# Mutating a nanobody against 6-carboxy-5,6,7,8-tetrahydropterin synthase

The surface in question on bacterial 6-carboxy-5,6,7,8-tetrahydropterin synthase is mostly helical, with some strand and loop, and mixes aromatic side chains with charged ones.

Target: MLLRKEFTFDAAHNLVEYHGKCERLHGHTYKLAVTLKGIPDKEGMIIDFCEVSSLVREKVVSKLDHAYLNDIVPQPTAEYIARWVWEQVEEPLRRPNCTLWSVEVWETATSCAVLTAEDFDRA

Starting nanobody: QLQLVESGGGLVQAGGSMRLSCAASGSFSLNYMGWHRQAPGKQRELVAAIGIFSTKYDDSVKGRFTISRDNTKNTVYLQMNSLKVEDTAVYYCARILLSTGRAAYWGQGTQVTVSS

Modelled complex:
């Protein structure tokens, strides 16, 4: 069974279209989705949504919201933001009955990067 | 096929330093790798892990050990400083699987012996 929790944050980064330099900041409202795969425990829960929200806000959103992403993620593409998010939350979210399944980062309403554990292990 | 070969182990006096190397064969990324150790009579335990953006260390080695990666040489390193007798173990490198957080594709290991 999959559980999915969504988050938003506002952040900025430099464009690299001018020979690896950006002459102005570009801001976005990002959507982040964290998906866990698991089996319900004896209480019928994979994990508490409040716990997921607290961990992701502490480890990710509090650091990225209103931030200059180039200082946090050296290549702040949607793909590398997703990889950075994965590295922050995988262990804190791991339980005997559930593991992190995917991280999605939406830079626009129609464009996202989706990172799954299978994609990472293949590379 | 991923294959990992550890080297650089040996005998060292307490307080000394040693650098372990893990050479990977094949065309694959070193994006999520770990060093583990197994002392006599104990289970294999994670010592250090390296991802794209971060590193993690067991509390017993923080400030003394440093994991690093050189993608041009396809090699992961463990720099061990201020070595203690309790650091005596066989050291293994492995790929860490993101789906489970578990290690896979173990090398053969390299012995580190710290004498007082």
């Amino acid at each position: 069974m999959l559980l999915r929790k969504e988050f938003t944050f506002d952040a900025a980064h430099n464009l690299v279209e001018y020979h690896g330099k950006c002459e102005r900041l570009h801001g976005h409202t990002y959507k982040l989705a964290v998906t866990l795969k698991g089996i319900p425990d004896k209480e019928g829960m994979i994990i508490d949504f409040c716990e997921v929200s607290s961990l992701v806000r502490e480890k990710v959103v509090s650091k990225l919201d209103h931030a200059y992403l180039n200082d946090i993620v050296p290549q702040p593409t949607a793909e590398y933001i997703a990889r950075w998010v994965w590295e922050q939350v995988e262990e804190p979210l791991r339980r005997p009955n559930c593991t992190l399944w995917s991280v999605e980062v939406w830079e626009t309403a129609t464009s996202c990067a989706v990172l799954t554990a299978e994609d990472f292990d293949r590379a | 096929q991923l294959q990992l070969v550890e080297s650089g182990g040996g005998l060292v006096q307490a307080g000394g330093s040693m650098r372990l190397s893990c050479a990977a064969s094949g065309s694959f990324s070193l994006n999520y790798m770990g060093w583990h150790r197994q002392a006599p009579g104990k289970q294999r335990e994670l010592v250090a892990a390296i991802g794209i953006f971060s590193t993690k260390y067991d509390d017993s080695v923080k400030g003394r050990f440093t994991i690093s990666r050189d993608n041009t040489k396809n090699t992961v390193y463990l720099q061990m400083n201020s070595l203690k007798v309790e650091d005596t173990a066989v050291y293994y490198c492995a790929r860490i699987l993101l789906s489970t957080g578990r290690a896979a594709y173990w090398g053969q290991g390299t012995q580190v012996t710290v004498s007082s």

The structures are computed, as is every verdict on whether a mutation helps, hurts or leaves binding alone; nothing is measured. Numbering is sequential along each chain, with no antibody scheme. Each round mutates the parent, meaning the best nanobody so far.

## Round 1: T100G

T100 sits in CDR3, and its contacts are unknown because the starting nanobody cannot be placed reliably. With glycine, the design ranks far higher and becomes the parent. G100 makes a backbone hydrogen bond to target R94, perhaps because a small, flexible residue lets the loop settle.

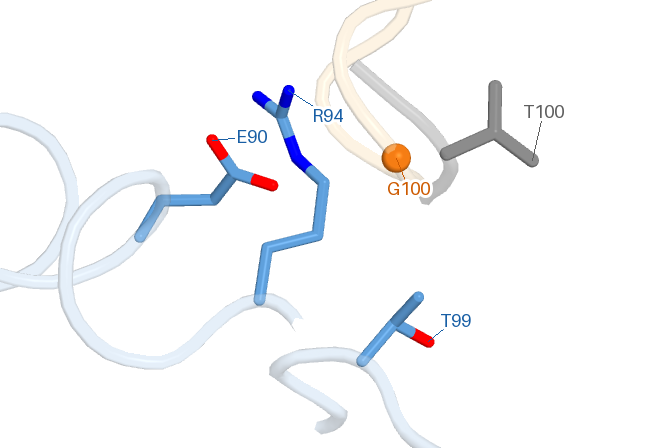
T100G near target E90, R94 and T99, with the old side chain gray, the new residue orange and the target's residues blue. Here and below, any dashes link polar atoms that lie close in one sampled model; only those that persist from model to model count as bonds in the text.

## Round 2: Y32S/I52L

Y32 in CDR1 grazes target R83, while I52 in CDR2 rests against it and makes a backbone hydrogen bond to target E87. The pair is predicted to strengthen binding and is carried forward. L52 keeps isoleucine's contacts, and S32 hydrogen-bonds to R83. That bond may help, but neither mutation is tested alone.

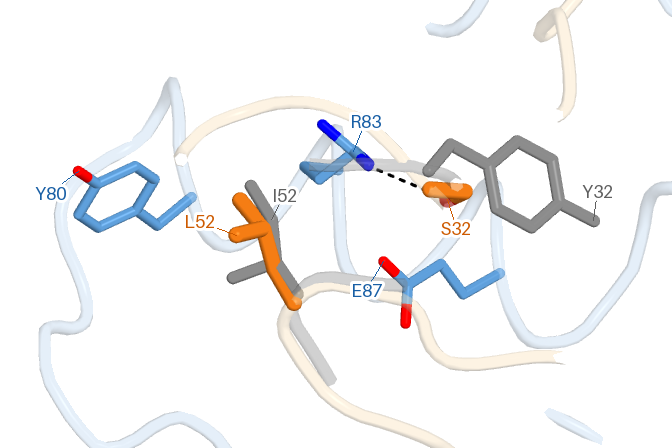
Y32S/I52L with target Y80, R83 and E87.

## Round 3: G51R

G51 in CDR2 only brushes target E87. Arginine here ranks lower. It packs against E87 and other contacts appear, but binder L30 and S32 lose their hydrogen bonds to target R83, suggesting that the bulk shifts the neighboring loop.

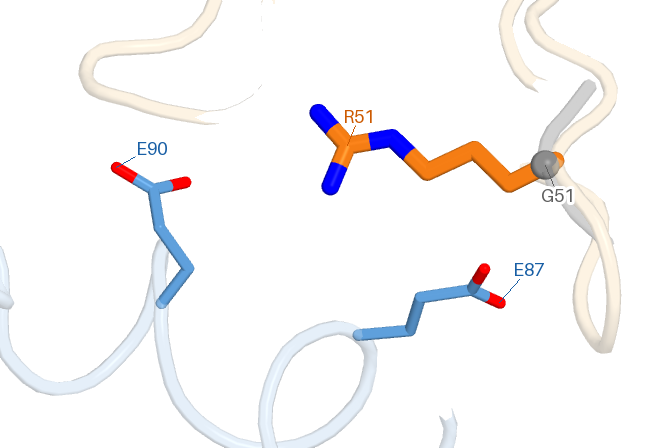
G51R beside target E87 and E90.

## Round 4: L97V

L97 in CDR3 lies against target D121. Predicted affinity is lower with valine. V97 has no lasting target contact, probably for lack of reach, although binder L98 and G100 gain backbone hydrogen bonds to target W86 and E90, respectively.

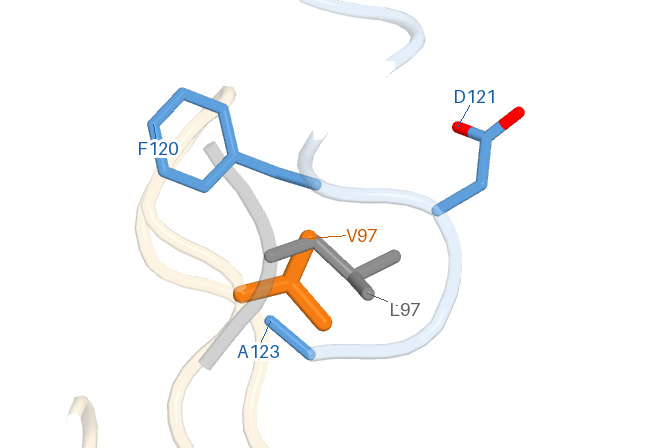
L97V near target F120, D121 and A123.

## Round 5: L97T

Threonine now replaces the leucine that contacts target D121. This variant is expected to be a weaker binder. T97 still touches D121, and the same backbone bonds appear as with valine, so the contacts do not explain the drop. Short, beta-branched residues may suit this position poorly.

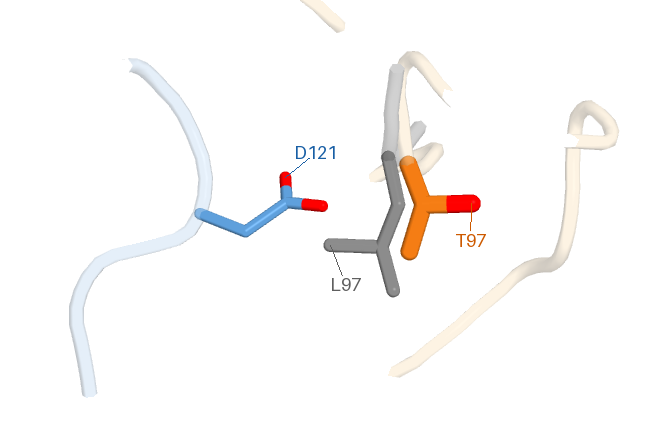
L97T with target D121.

## Round 6: L97H/L98I

L97 contacts target D121; its CDR3 neighbor L98 packs against target W86, A117 and F120 and has a backbone hydrogen bond to D121. The double mutant ranks lower. H97 makes no stable contact, I98 retains only W86 and F120, and binder L30, S32 and R95 lose hydrogen bonds as others form. Either substitution could be responsible.

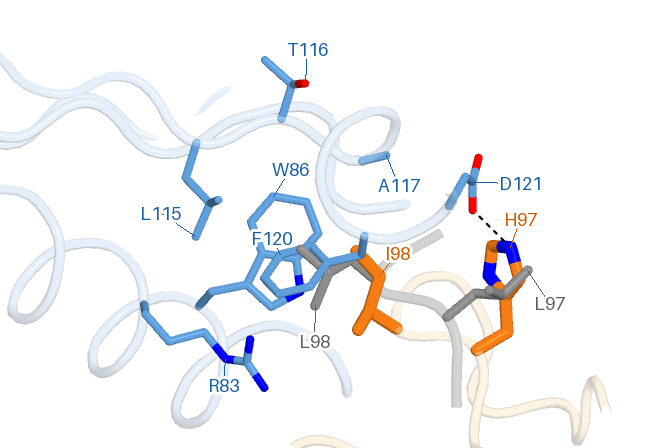
L97H/L98I among target residues including W86, A117, F120 and D121.

## Round 7: L30W

L30 in CDR1 touches target F120 and makes a backbone hydrogen bond to target R83. Predicted affinity is higher with tryptophan, which joins the parent. W30 keeps those contacts and spreads over target E79, Y80 and R83; its broad ring likely suits aromatic neighbors and arginine's flat end. Binder L52 also reaches Y80, and binder L98 gains a backbone hydrogen bond to target W86.

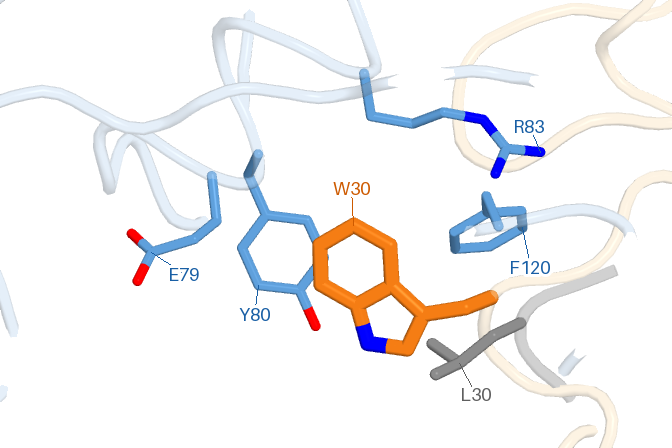
L30W with target E79, Y80, R83 and F120.

## Round 8: A103K

A103 in CDR3 has no persistent contact with the target. Lysine is predicted to weaken binding sharply. It finds no partner either, but binder G100 loses its bond to target R94, so the effect may be indirect, through loop shape.

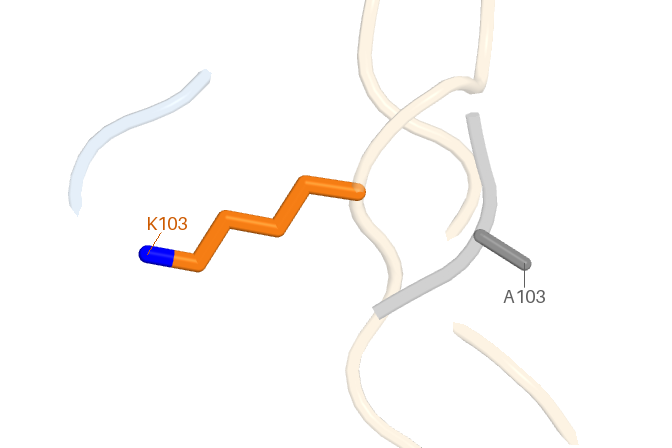
A103K, with the old binder laid onto the new pose and no target residue close enough to draw.

## Round 9: F53M

F53 in CDR2 nestles among target V73, P74, Y80, R83, W84 and E87. Methionine ranks far lower. It keeps the backbone hydrogen bond to E87 but stops packing against Y80, R83 and E87. A thin, flexible chain probably cannot fill the space as the ring does.

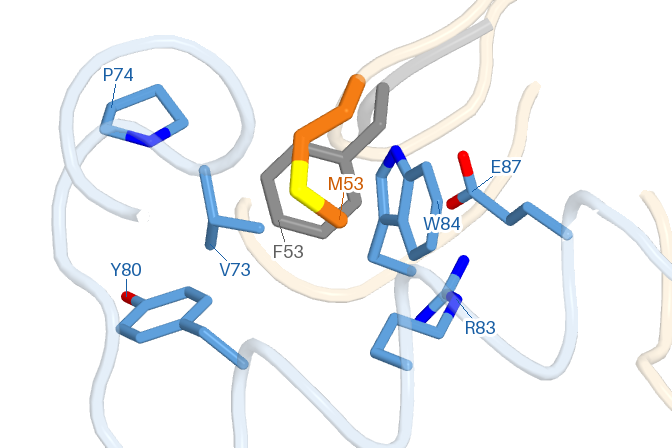
F53M among target V73, P74, Y80, R83, W84 and E87.

## Round 10: L98R

In the current parent, L98 packs against target W86, L115, A117 and F120, with backbone hydrogen bonds to W86 and D121. Predicted affinity is much lower with arginine. R98 forms a salt bridge with target E90, but gives up L115, A117 and those backbone bonds, and approaches the positive target R83. Repulsion and lost hydrophobic packing likely outweigh the gain.

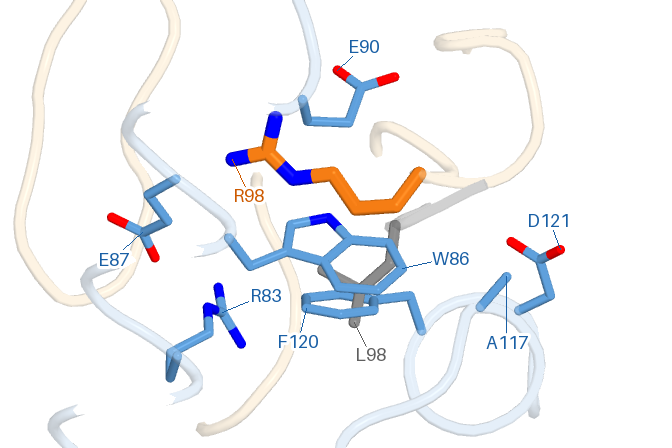
L98R near target residues including R83, W86, E90 and F120.

## Round 11: L98W

Tryptophan takes leucine's place on the same hydrophobic patch around target W86 and F120. The result is expected to be a much weaker binder. W98 keeps the packing partners and adds target R83, but loses the backbone bond to W86. Shape seems to matter here as well as hydrophobicity.

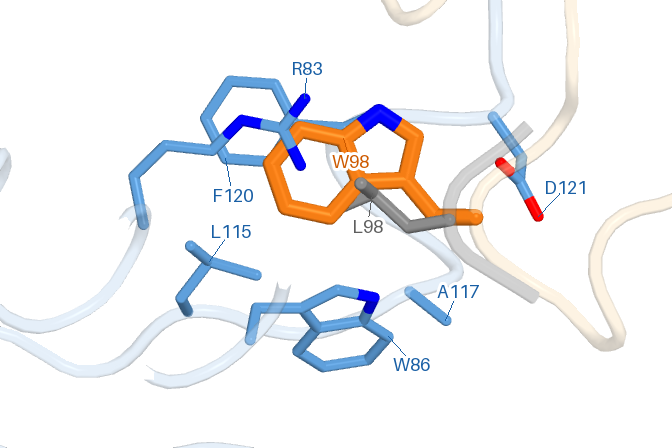
L98W with target R83, W86, L115, A117, F120 and D121.

## Round 12: G100H

G100 meets target R94 through a backbone hydrogen bond. The histidine variant ranks lower. That bond survives, and binder S99 gains one to target D121, so the contacts offer no explanation. The loop may need glycine's conformational freedom.

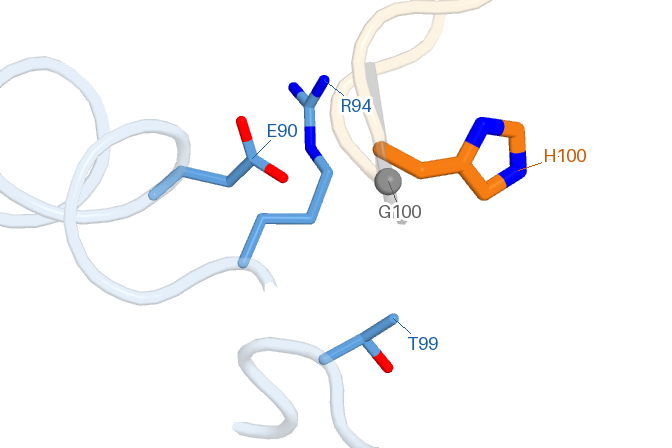
G100H beside target E90, R94 and T99.

## Round 13: G51D/R95Q

G51 skims target E87, while binder R95 in CDR3 lies against target D121 and hydrogen-bonds to the backbone of target F120, D121 and A123. Together these mutations rank far lower, and the nanobody can no longer be placed reliably. Aspartate might repel E87, or glutamine might fail to replace arginine's bonds; the two cannot be separated.

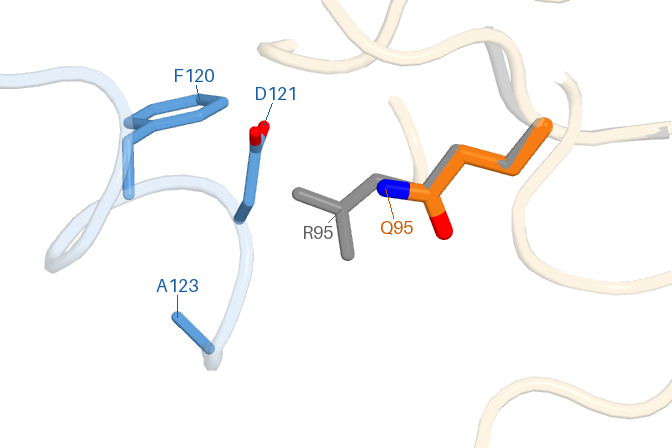
R95Q near target F120, D121 and A123, with the variant laid onto the parent's pose.

## Round 14: L52W

L52 sits against target Y80 and R83, with a backbone hydrogen bond to target E87. Tryptophan is predicted to weaken binding greatly. No dependable binding mode emerges, so crowding by the larger ring is only a guess.

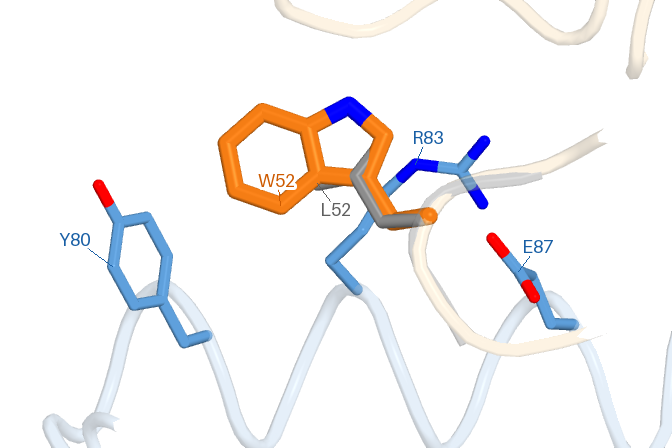
L52W with target Y80, R83 and E87.

## Round 15: L52N/G100W

This round changes both L52, which packs against target Y80 and R83, and G100, which bonds to target R94. Predicted affinity is far lower. N52 hydrogen-bonds to R83 but leaves Y80, while W100 keeps its backbone bond and packs against target R94, C98 and T99. Lost packing at 52, lost flexibility at 100, or both may be the cause.

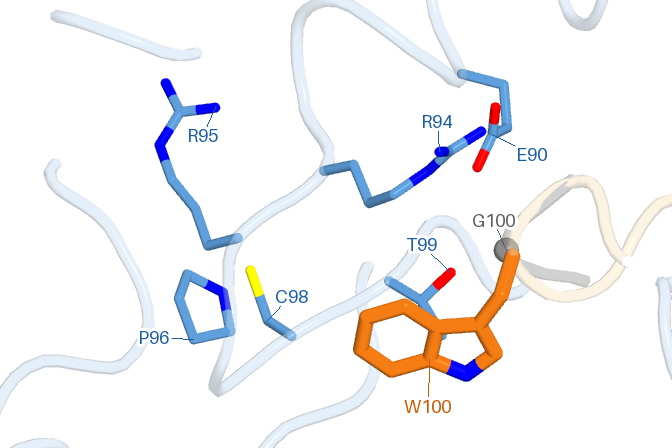
G100W among target residues including E90, R94, C98 and T99.

## Round 16: L98W/G100K

L98 occupies the patch around target W86, and G100 bonds to target R94. This combination ranks far lower. W98 packs only against target E90 and F120, K100 merely grazes target D121, and binder W30 and L52 lose packing, though binder R95 and S99 gain contacts. L98W alone already fares badly, so lysine's share is unclear.

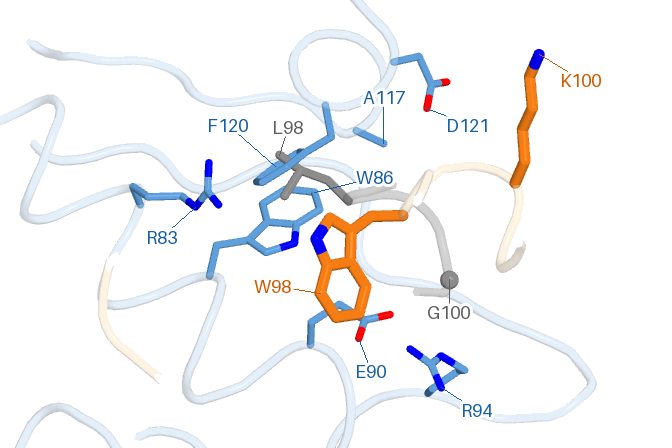
L98W/G100K near target residues including W86, E90, R94, F120 and D121.

## Round 17: S99N

S99 in CDR3 makes a backbone hydrogen bond to target D121. Predicted affinity is essentially unchanged with asparagine, and the parent keeps serine. N99 makes the same bond, which presumably depends little on the side chain.

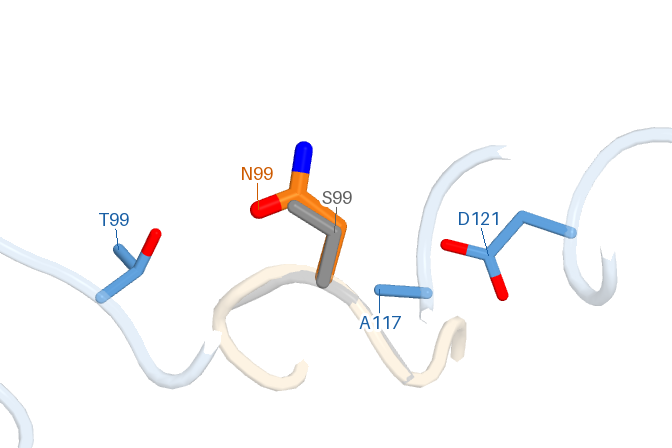
S99N beside target T99, A117 and D121.

## Round 18: L52R

Arginine replaces the leucine lying against target Y80 and R83. The variant is expected to be a far weaker binder. R52 packs against and hydrogen-bonds to Y80 but leaves R83, and binder L98 loses its bond to target W86 and its contact with target L115. As with the other replacements for L52, a medium-sized aliphatic chain seems the better fit.

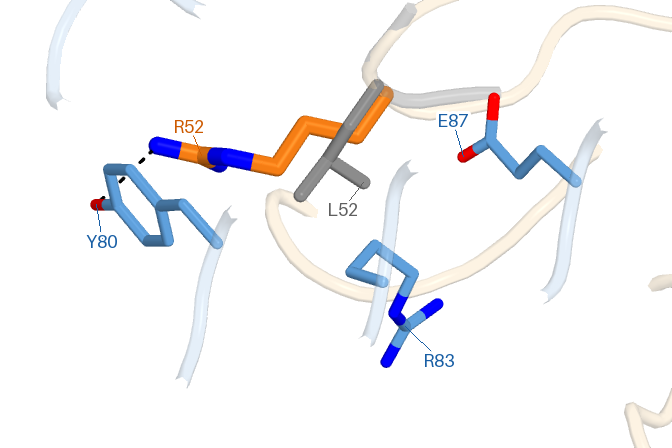
L52R with target Y80, R83 and E87.

## Round 19: W30Y/L98Y

W30 covers target E79, Y80, R83 and F120, and L98 covers target W86, L115, A117 and F120. The two tyrosines are predicted to weaken binding substantially. Y30 loses E79 and F120. Y98 gains a hydrogen bond to R83 but loses the backbone bond to W86, and binder S32 no longer bonds to R83. The smaller ring at 30 and the extra bulk at 98 could each contribute.

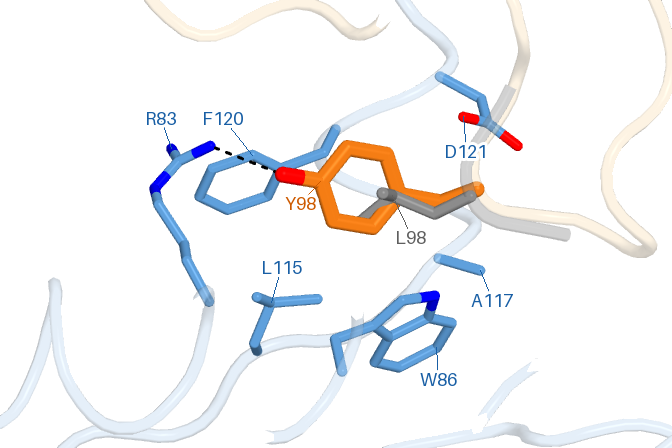
L98Y among target R83, W86, L115, A117, F120 and D121.

## The design with L30W/Y32S/I52L/T100G

The best design is the parent from round 7. It ranks far higher than the start, and its interface is predicted with confidence.

Final nanobody: QLQLVESGGGLVQAGGSMRLSCAASGSFSWNSMGWHRQAPGKQRELVAAIGLFSTKYDDSVKGRFTISRDNTKNTVYLQMNSLKVEDTAVYYCARILLSGGRAAYWGQGTQVTVSS

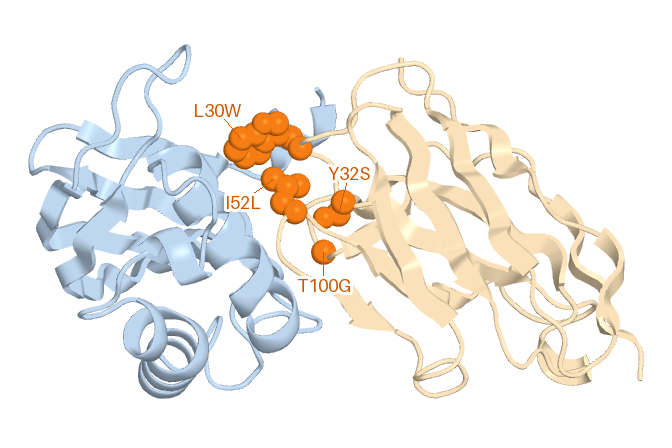
The whole complex, with the target pale blue, the binder pale orange and the side chains changed by L30W/Y32S/I52L/T100G as orange spheres.

## What this target wants

Around target Y80, R83 and W84, the predictions favor well-fitted nonpolar side chains: tryptophan at binder position 30, a medium aliphatic residue at 52 and phenylalanine at 53. On the patch formed by target W86, L115, A117 and F120, they favor leucine at binder position 98, with another leucine at 97 against target D121.

Polar contacts surround this packing. Binder S32 bonds to target R83, binder residues 52 to 54 to target E87, and binder R95 to the backbone near the target's C terminus. Binder K56 forms a salt bridge with target E91, though neither it nor S54 is varied. Binder position 100 does best as glycine, while 99 accepts serine or asparagine.

The predictions argue against arginine at binder position 51, arginine or tryptophan at 52 and 98, methionine at 53, short branched residues at 97, added bulk at 100 and lysine at 103. Overall, they favor preserving snug packing and backbone hydrogen bonds over trading them for a new polar contact.